Edits to a minibinder against the quinol monooxygenase YgiN

The binder covered a largely helical face of bacterial YgiN, together with the adjoining loop and strands, a surface that mixes small hydrophobic side chains with charged ones. The 77-residue design met it mainly through its first and third helices.

Target sequence: MSDDVRLVVLISTLPGRGREQIEAFERLAPLVRAEEGCLQYDLHAVSDDPDGFVLIEHWATRAALAAHDVSPHMVEADAANKAFRAGPVQVLELSGTPVA

Starting binder sequence: DLEELGRLVRLARTGEPTPAQRREFRRLARRFVRAVRREPGNPLYRLLLNYFADNADDFGEMGELFRRARREVEARQ

The predicted pose of the binder on its target:
């Protein structure tokens, strides 16, 4: 079985603060995408919901994901994001191979 | 173990944890604190300990575990 990890992260911001989520992601994404093992790190706005977002993550190995989660830039981002987020994110870890 | 540490951090960030996830979080949190006590000078452990202790109100009874661990490490410096 492949060791890669695919995540879907559901993010809600406080009303009217979606732009802050976008700006924070624009600063963070280059650092994350430069990490070893980062295959995908993309933020999508939810259609017709200015405060709703979905983050798509794909990591080559579980070790790469772990290094990402404990990196200084992620710890700092997580602390700063509390200012505009409506609460903790929801994380869905997907099965490795798509069903079809 | 880096994978365990990453798992702990991911659980800490996740909303509405299941009972199994809460048990896993407590187990990993206690293992983390033991690791910090063994290597109090480890920069990664200090970064994460500070994060957990600063946000202790989010972690129920584990929050006090983190605050106590930080006080112990600071006292030994």
């Amino acid at each position: 079985m492949s060791d890669d990890v695919r995540l879907v992260v559901l993010i809600s911001t406080l009303p009217g603060r979606g732009r802050e989520q976008i700006e924070a992601f624009e600063r963070l994404a280059p650092l994350v995408r430069a990490e070893e093992g980062c295959l995908q790190y993309d933020l999508h706005a939810v259609s017709d919901d200015p405060d709703g977002f979905v983050l798509i993550e794909h990591w080559a190995t579980r070790a790469a994901l772990a290094a990402h989660d404990v990196s200084p830039h992620m710890v700092e981002a997580d602390a700063a994001n509390k200012a505009f987020r409506a609460g903790p994110v929801q994380v869905l870890e997907l099965s490795g191979t798509p069903v079809a | 173990d880096l994978e365990e540490l990453g798992r702990l951090v991911r659980l800490a960030r996740t909303g509405e944890p299941t009972p199994a996830q809460r048990r896993e979080f407590r187990r990993l949190a206690r293992r983390f604190v033991r690791a910090v006590r063994r290597e109090p000078g480890n920069p990664l452990y200090r970064l994460l300990l500070n994060y957990f202790a600063d946000n202790a109100d989010d972690f129920g009874e584990m929050g006090e575990l983190f605050r106590r661990a930080r006080r112990e490490v600071e006292a030994r410096q």

All structures and changes in binding described here came from computation, and none was checked by experiment. Each trial edited the best design so far, called the parent, and was compared with it. Edited residues always belong to the binder.

Trial 1 was L2E/R13L/L47F. L2, near the N terminus, lay against target A67, R13 in helix 1 formed salt bridges with target D69 and D78, and L47 in helix 3 rested on target P72 and V75. Predicted affinity was lower. E2 and F47 reached target V70 and E76, respectively, and L13 made a backbone hydrogen bond to target V89, but these gains may not have repaid the lost salt bridges.

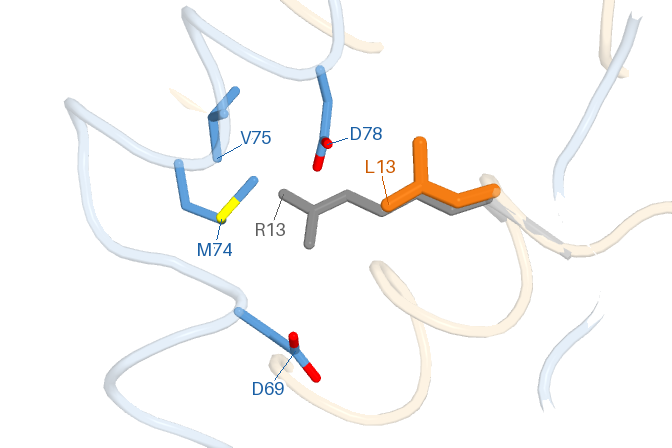
R13L beside target D69, M74, V75 and D78, with the old side chain gray, the new one orange and target residues blue. Only one of the repeated predictions is pictured each time, with dashes for its possible hydrogen bonds; the text counts only contacts that most of the models share.

Trial 2, R13D/N55S, reversed the charge that paired with target D69 and D78 and shortened N55, a helix 3 residue hydrogen-bonded to target K82. The predicted effect was positive, and this design became the parent. Although close to the like charge of target D78, D13 formed a salt bridge with target R85 and a backbone hydrogen bond with V89. S55 only grazed target K82, which binder Y51 now contacted. Either edit could have supplied the gain.

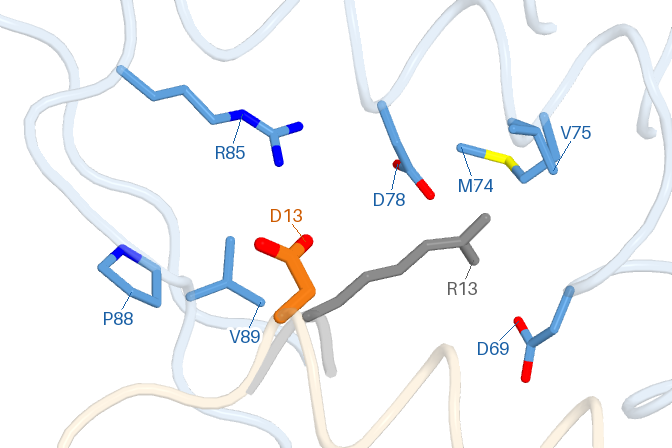
R13D among target D69, D78, R85 and V89.

In trial 3, L2I/E16D/D58L, the original L2 touched target A66 and A67, loop residue E16 brushed target Q90, and D58 in helix 3 paired with target K82. The calculation strongly disfavored the combination. I2 shifted to target A66 and V70 and D16 changed little, while L58 had no stable contact, making the lost salt bridge a plausible cause.

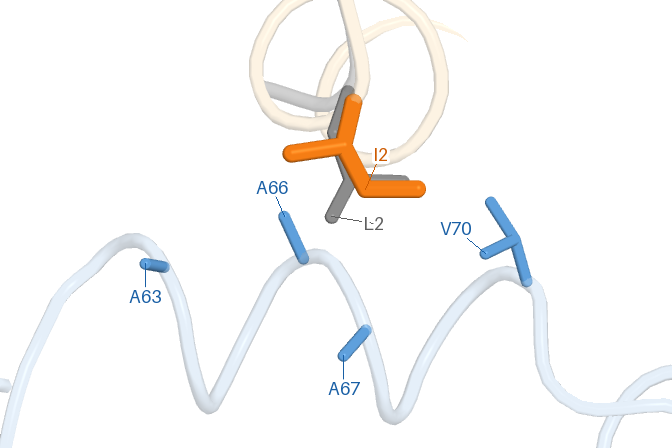
L2I beside target A63, A66, A67 and V70.

Trial 4 was R10L/G15F. From helix 1, R10 formed salt bridges with target E57 and D69 and lay against V91, while G15, in the following loop, bonded to the backbone of target V89. Predicted affinity was much lower. F15 kept that bond and added contact with target P88 and Q90, but L10 scarcely reached V91 and could not pair with the acids, probably the greater change.

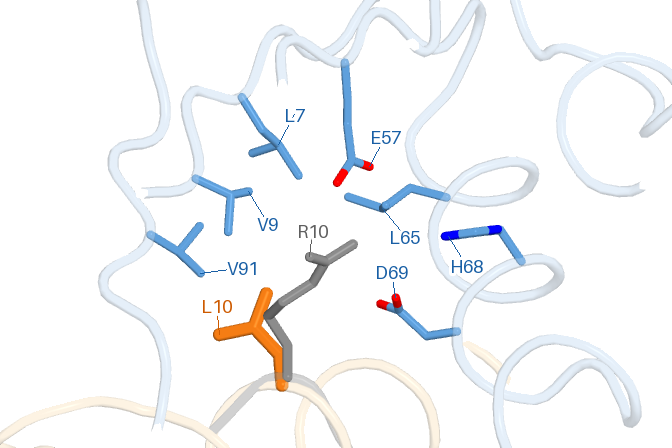
R10L facing target E57, D69 and V91.

Trial 5 applied R10V alone to the same arginine between target E57 and D69. It was computed to be highly unfavorable, and no reliable binding pose emerged. A long, positively charged side chain therefore appeared to anchor the binder at this acidic site.

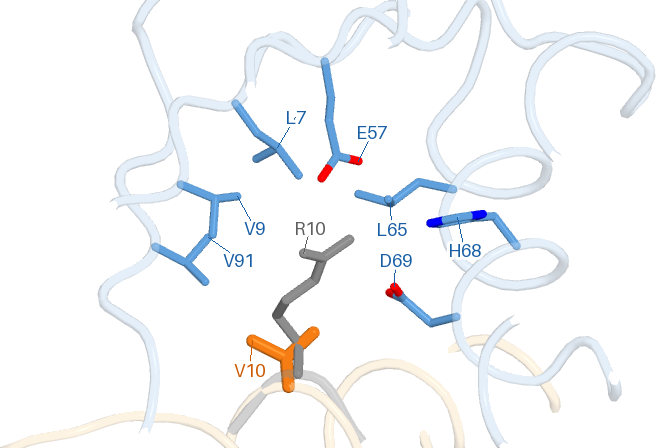
R10V with target E57, D69 and V91.

Trial 6, E3Q/V9H/G15Y, changed helix 1 residues E3, which skimmed target R62, A63 and A66, and V9, which touched target D69, along with G15 opposite target V89. The predicted effect was strongly negative. Yet Q3 met target A66, H9 hydrogen-bonded to target D78 and the D69 backbone, and Y15 lay against target P88 and Q90. These added contacts did not account for the decline.

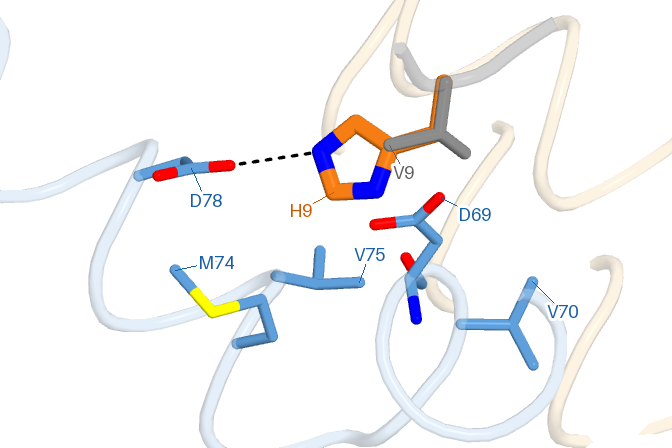
V9H near target D69, V75 and D78.

Trial 7 combined D13F/L47H, replacing the partner of target R85 and the leucine on target P72 and V75. The pair was predicted to be severely deleterious, and the binder could not be placed with confidence. A bulky ring may have suited the charged surroundings of position 13 poorly, though L47H could also have contributed.

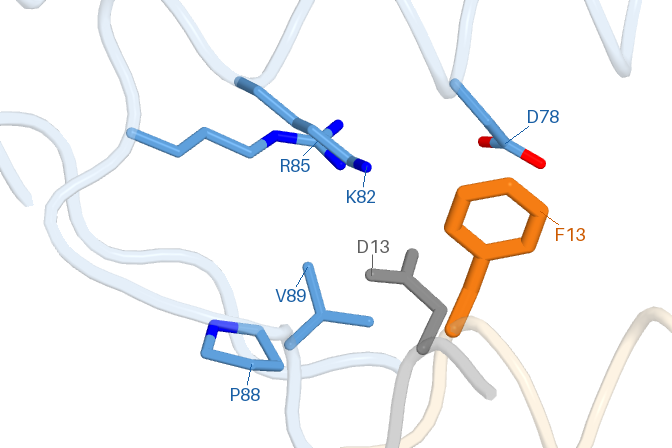
D13F with target D78, K82, R85 and V89.

In trial 8, R10Y/E16Q/D58E, the edits fell on the arginine at target E57 and D69, the glutamate near target Q90 and the aspartate paired with target K82. Predicted affinity fell sharply. Q16 hydrogen-bonded to Q90 and E58 kept its salt bridge, but Y10 traded ion pairs for contact with target L7 and V91, and binder D13 lost its backbone bond to target V89. Removal of the arginine was the likeliest cause.

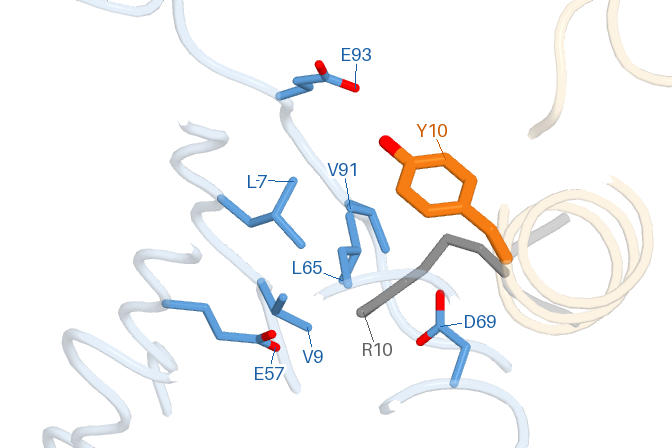
R10Y among target L7, E57, D69 and V91.

Trial 9, Y51W/S55Q, enlarged two helix 3 residues. Y51 spanned target V75, D78, A79 and K82, and S55 lay just within reach of K82. The result was computed to be very unfavorable. Q55 gained a hydrogen bond to K82, but W51 retained only V75 and D78, suggesting that the larger ring fitted this stretch of target helix less well.

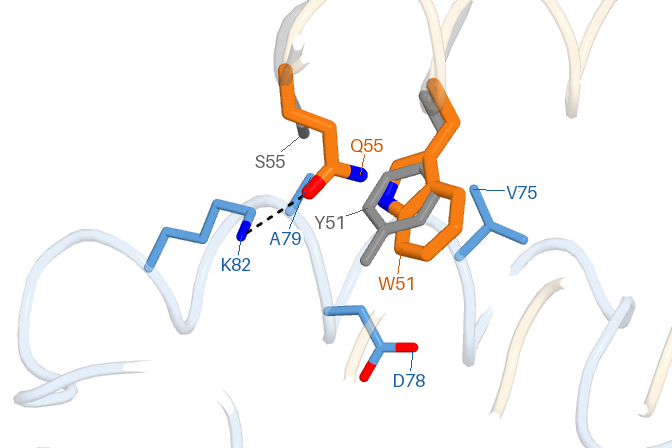
Y51W and S55Q opposite target V75, D78, A79 and K82.

Trial 10 tested L5E, at a helix 1 position in marginal contact with target V70. The edit was predicted to be beneficial and was carried into the new parent. E5 touched V70 just as lightly, so the contacts offered no explanation, although glutamate may simply suit a partly exposed site.

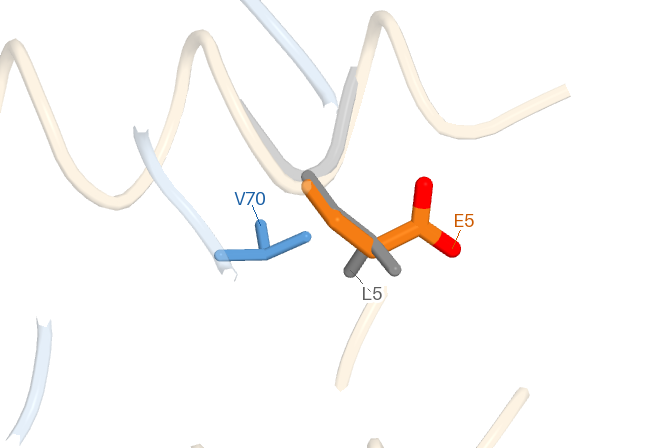
L5E near target V70.

Trial 11 was G6Y/D13L. G6 in helix 1 sat near target A66, D69 and V70, and D13 paired with target R85. The calculation heavily disfavored the variant and yielded no dependable pose. Tyrosine may have been too large for the space over glycine, and leucine removed the charge at position 13, but the two effects could not be separated.

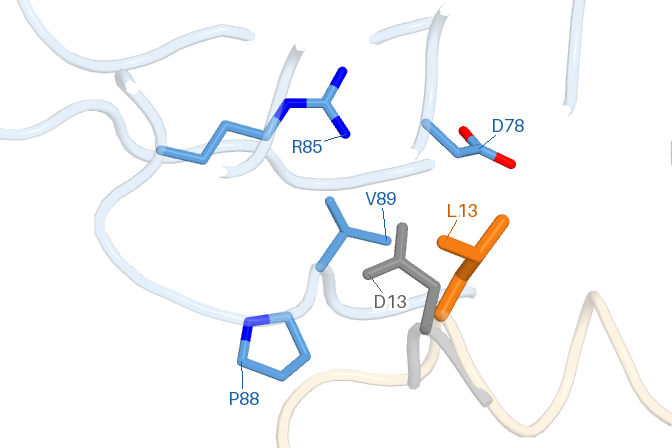
D13L, laid onto the parent's pose, with target D78, R85, P88 and V89.

Trial 12, L2I/D13R/E39D, altered the leucine on target A67, the aspartate at target R85 and a loop residue with no lasting target contact. The predicted effect was negative. I2 added target A66, D39 stayed clear, and R13 regained salt bridges with target D69 and D78. However, the R85 pairing disappeared, as did the contact of binder Y51 with target K82. Together with trial 2, this suggested a preference for aspartate over arginine.

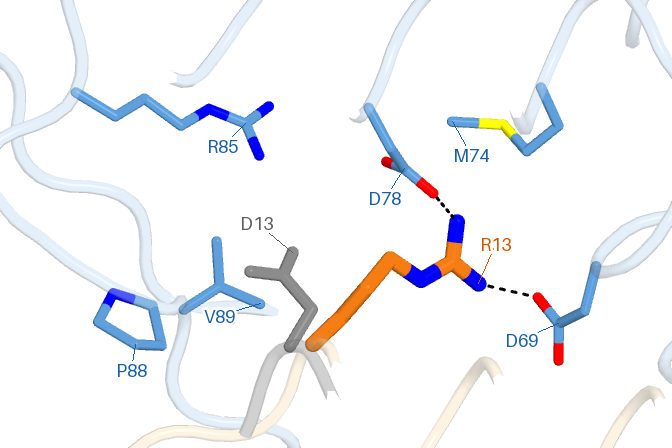
D13R among target D69, D78, R85 and V89.

Trial 13 introduced T18S at a loop position without persistent target contact. It was predicted to be neutral, and the parent was kept. Serine likewise stayed off the interface.

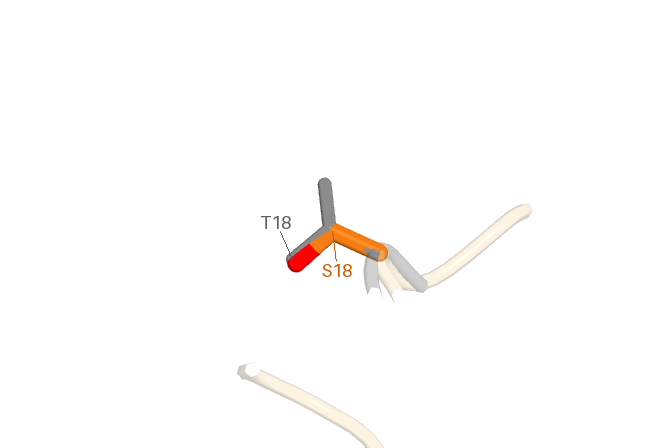
T18S, with no target residue close enough to be drawn.

Trial 14, L44M, replaced a helix 3 leucine resting on target V70. Predicted affinity was essentially unchanged, so the edit was not retained. Methionine kept the contact, suggesting that either hydrophobic side chain could serve.

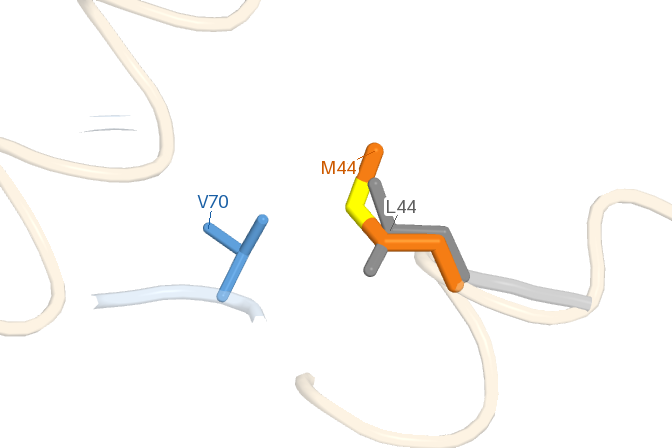
L44M against target V70.

Trial 15 made R10H/S55E, changing the partner of target E57 and D69 and the serine beside target K82. These edits were predicted to be strongly deleterious. E55 touched K82 without forming a salt bridge, H10 kept only target V91, and the backbone bond from binder D13 to target V89 was lost. Histidine, shorter and mostly uncharged, probably could not stand in for arginine.

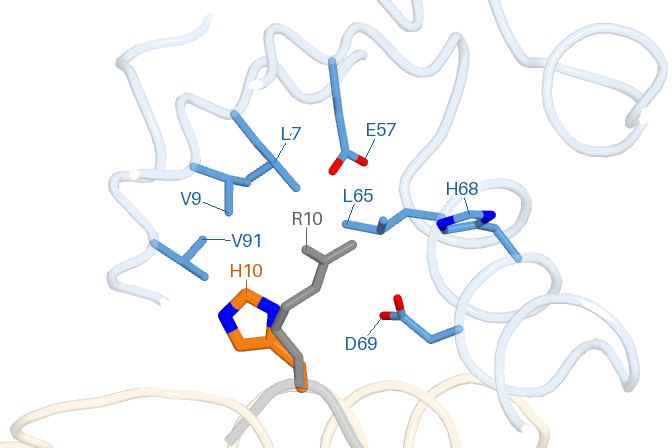
R10H facing target E57, D69 and V91.

Trial 16 was G6A/G15L/L47R. G6 lay loosely over target A66, D69 and V70, G15 bonded to the target V89 backbone, and L47 covered target P72 and V75. The calculation favored this set, which became the parent. A6 settled against A66 and D69, and L15 kept the backbone bond while lying along target P88, V89 and Q90. R47 preserved the leucine's contacts and hydrogen-bonded to the V70 backbone. Binder V9 and L48 loosened from target D69 and V70, respectively. Better filling of the surface may explain the gain, but no edit was tested alone.

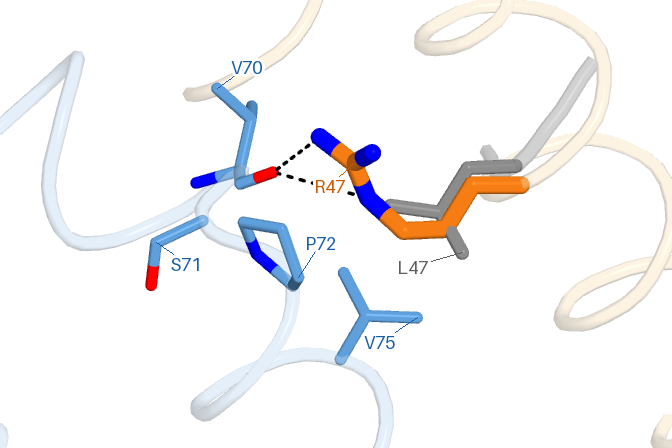
L47R over target V70, S71, P72 and V75.

In trial 17, L2V/V9S/D58F, the outgoing L2 contacted target A67 and V70, binder V9 lightly touched target D69, V70 and D78, and D58 paired with target K82. Predicted affinity was far lower, with no trustworthy pose. As in trial 3, the K82 partner had been removed, although the two smaller side chains may also have mattered.

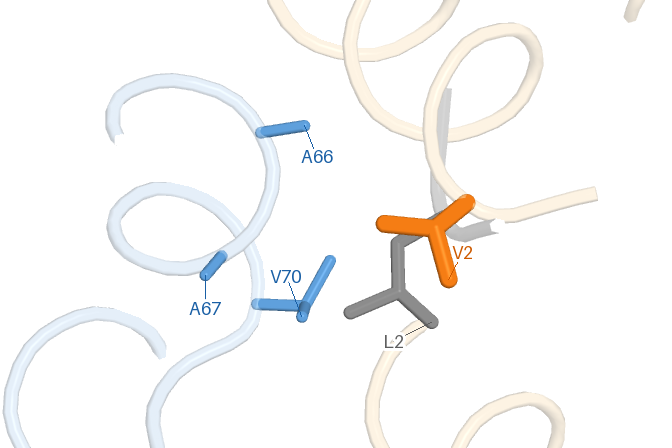
L2V beside target A66, A67 and V70.

Trial 18 applied D13V alone. In this parent, D13 lay near target D78 and bonded to the target V89 backbone, but no longer showed the R85 salt bridge. The predicted effect was large and negative. Valine kept the backbone bond, while binder R10 lost some packing against target D69. The contacts explained little, though a β-branched, nonpolar residue may suit this charged, helical site poorly.

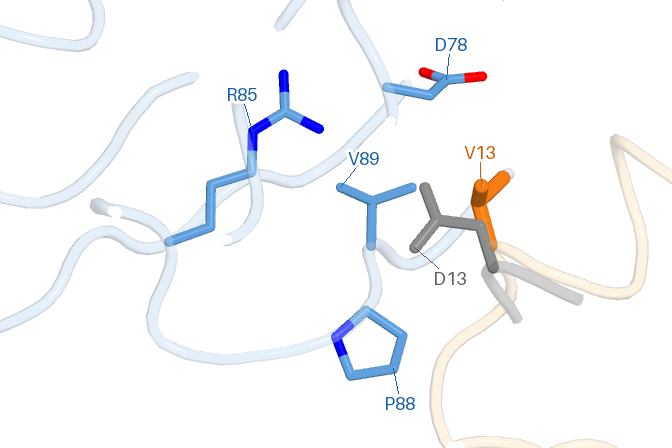
D13V with target D78, R85, P88 and V89.

The best design was thus that of trial 16, carrying L5E/G6A/R13D/G15L/L47R/N55S. Its predicted affinity was much higher than that of the start, and its interface was modelled with confidence.

Final binder sequence: DLEEEARLVRLADTLEPTPAQRREFRRLARRFVRAVRREPGNPLYRRLLNYFADSADDFGEMGELFRRARREVEARQ

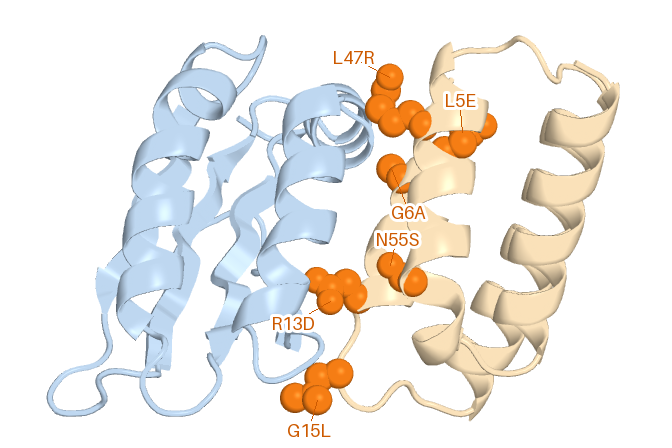
The final complex, with the target pale blue, the binder pale orange and side chains that differ from the start as orange spheres.

The predictions favored a binder with arginine at position 10 to engage target E57 and D69, and aspartate at 13 near target R85, with the backbones of residues 13 and 15 bonded to target V89. Single edits supported both side chains, as well as glutamate over leucine at 5 and either leucine or methionine at 44, against target V70. Evidence from combined edits pointed to alanine at 6, leucine at 15 along target P88 to Q90, arginine at 47 over target P72 and V75, and tyrosine at 51 with serine at 55 and an acid at 58 around target K82. The calculations argued against replacing R10 or making position 13 hydrophobic and, less firmly, against large rings at 6, tryptophan at 51 and nonpolar residues at 58. Added contacts elsewhere never made up for losing the arginine at the target's acidic pair.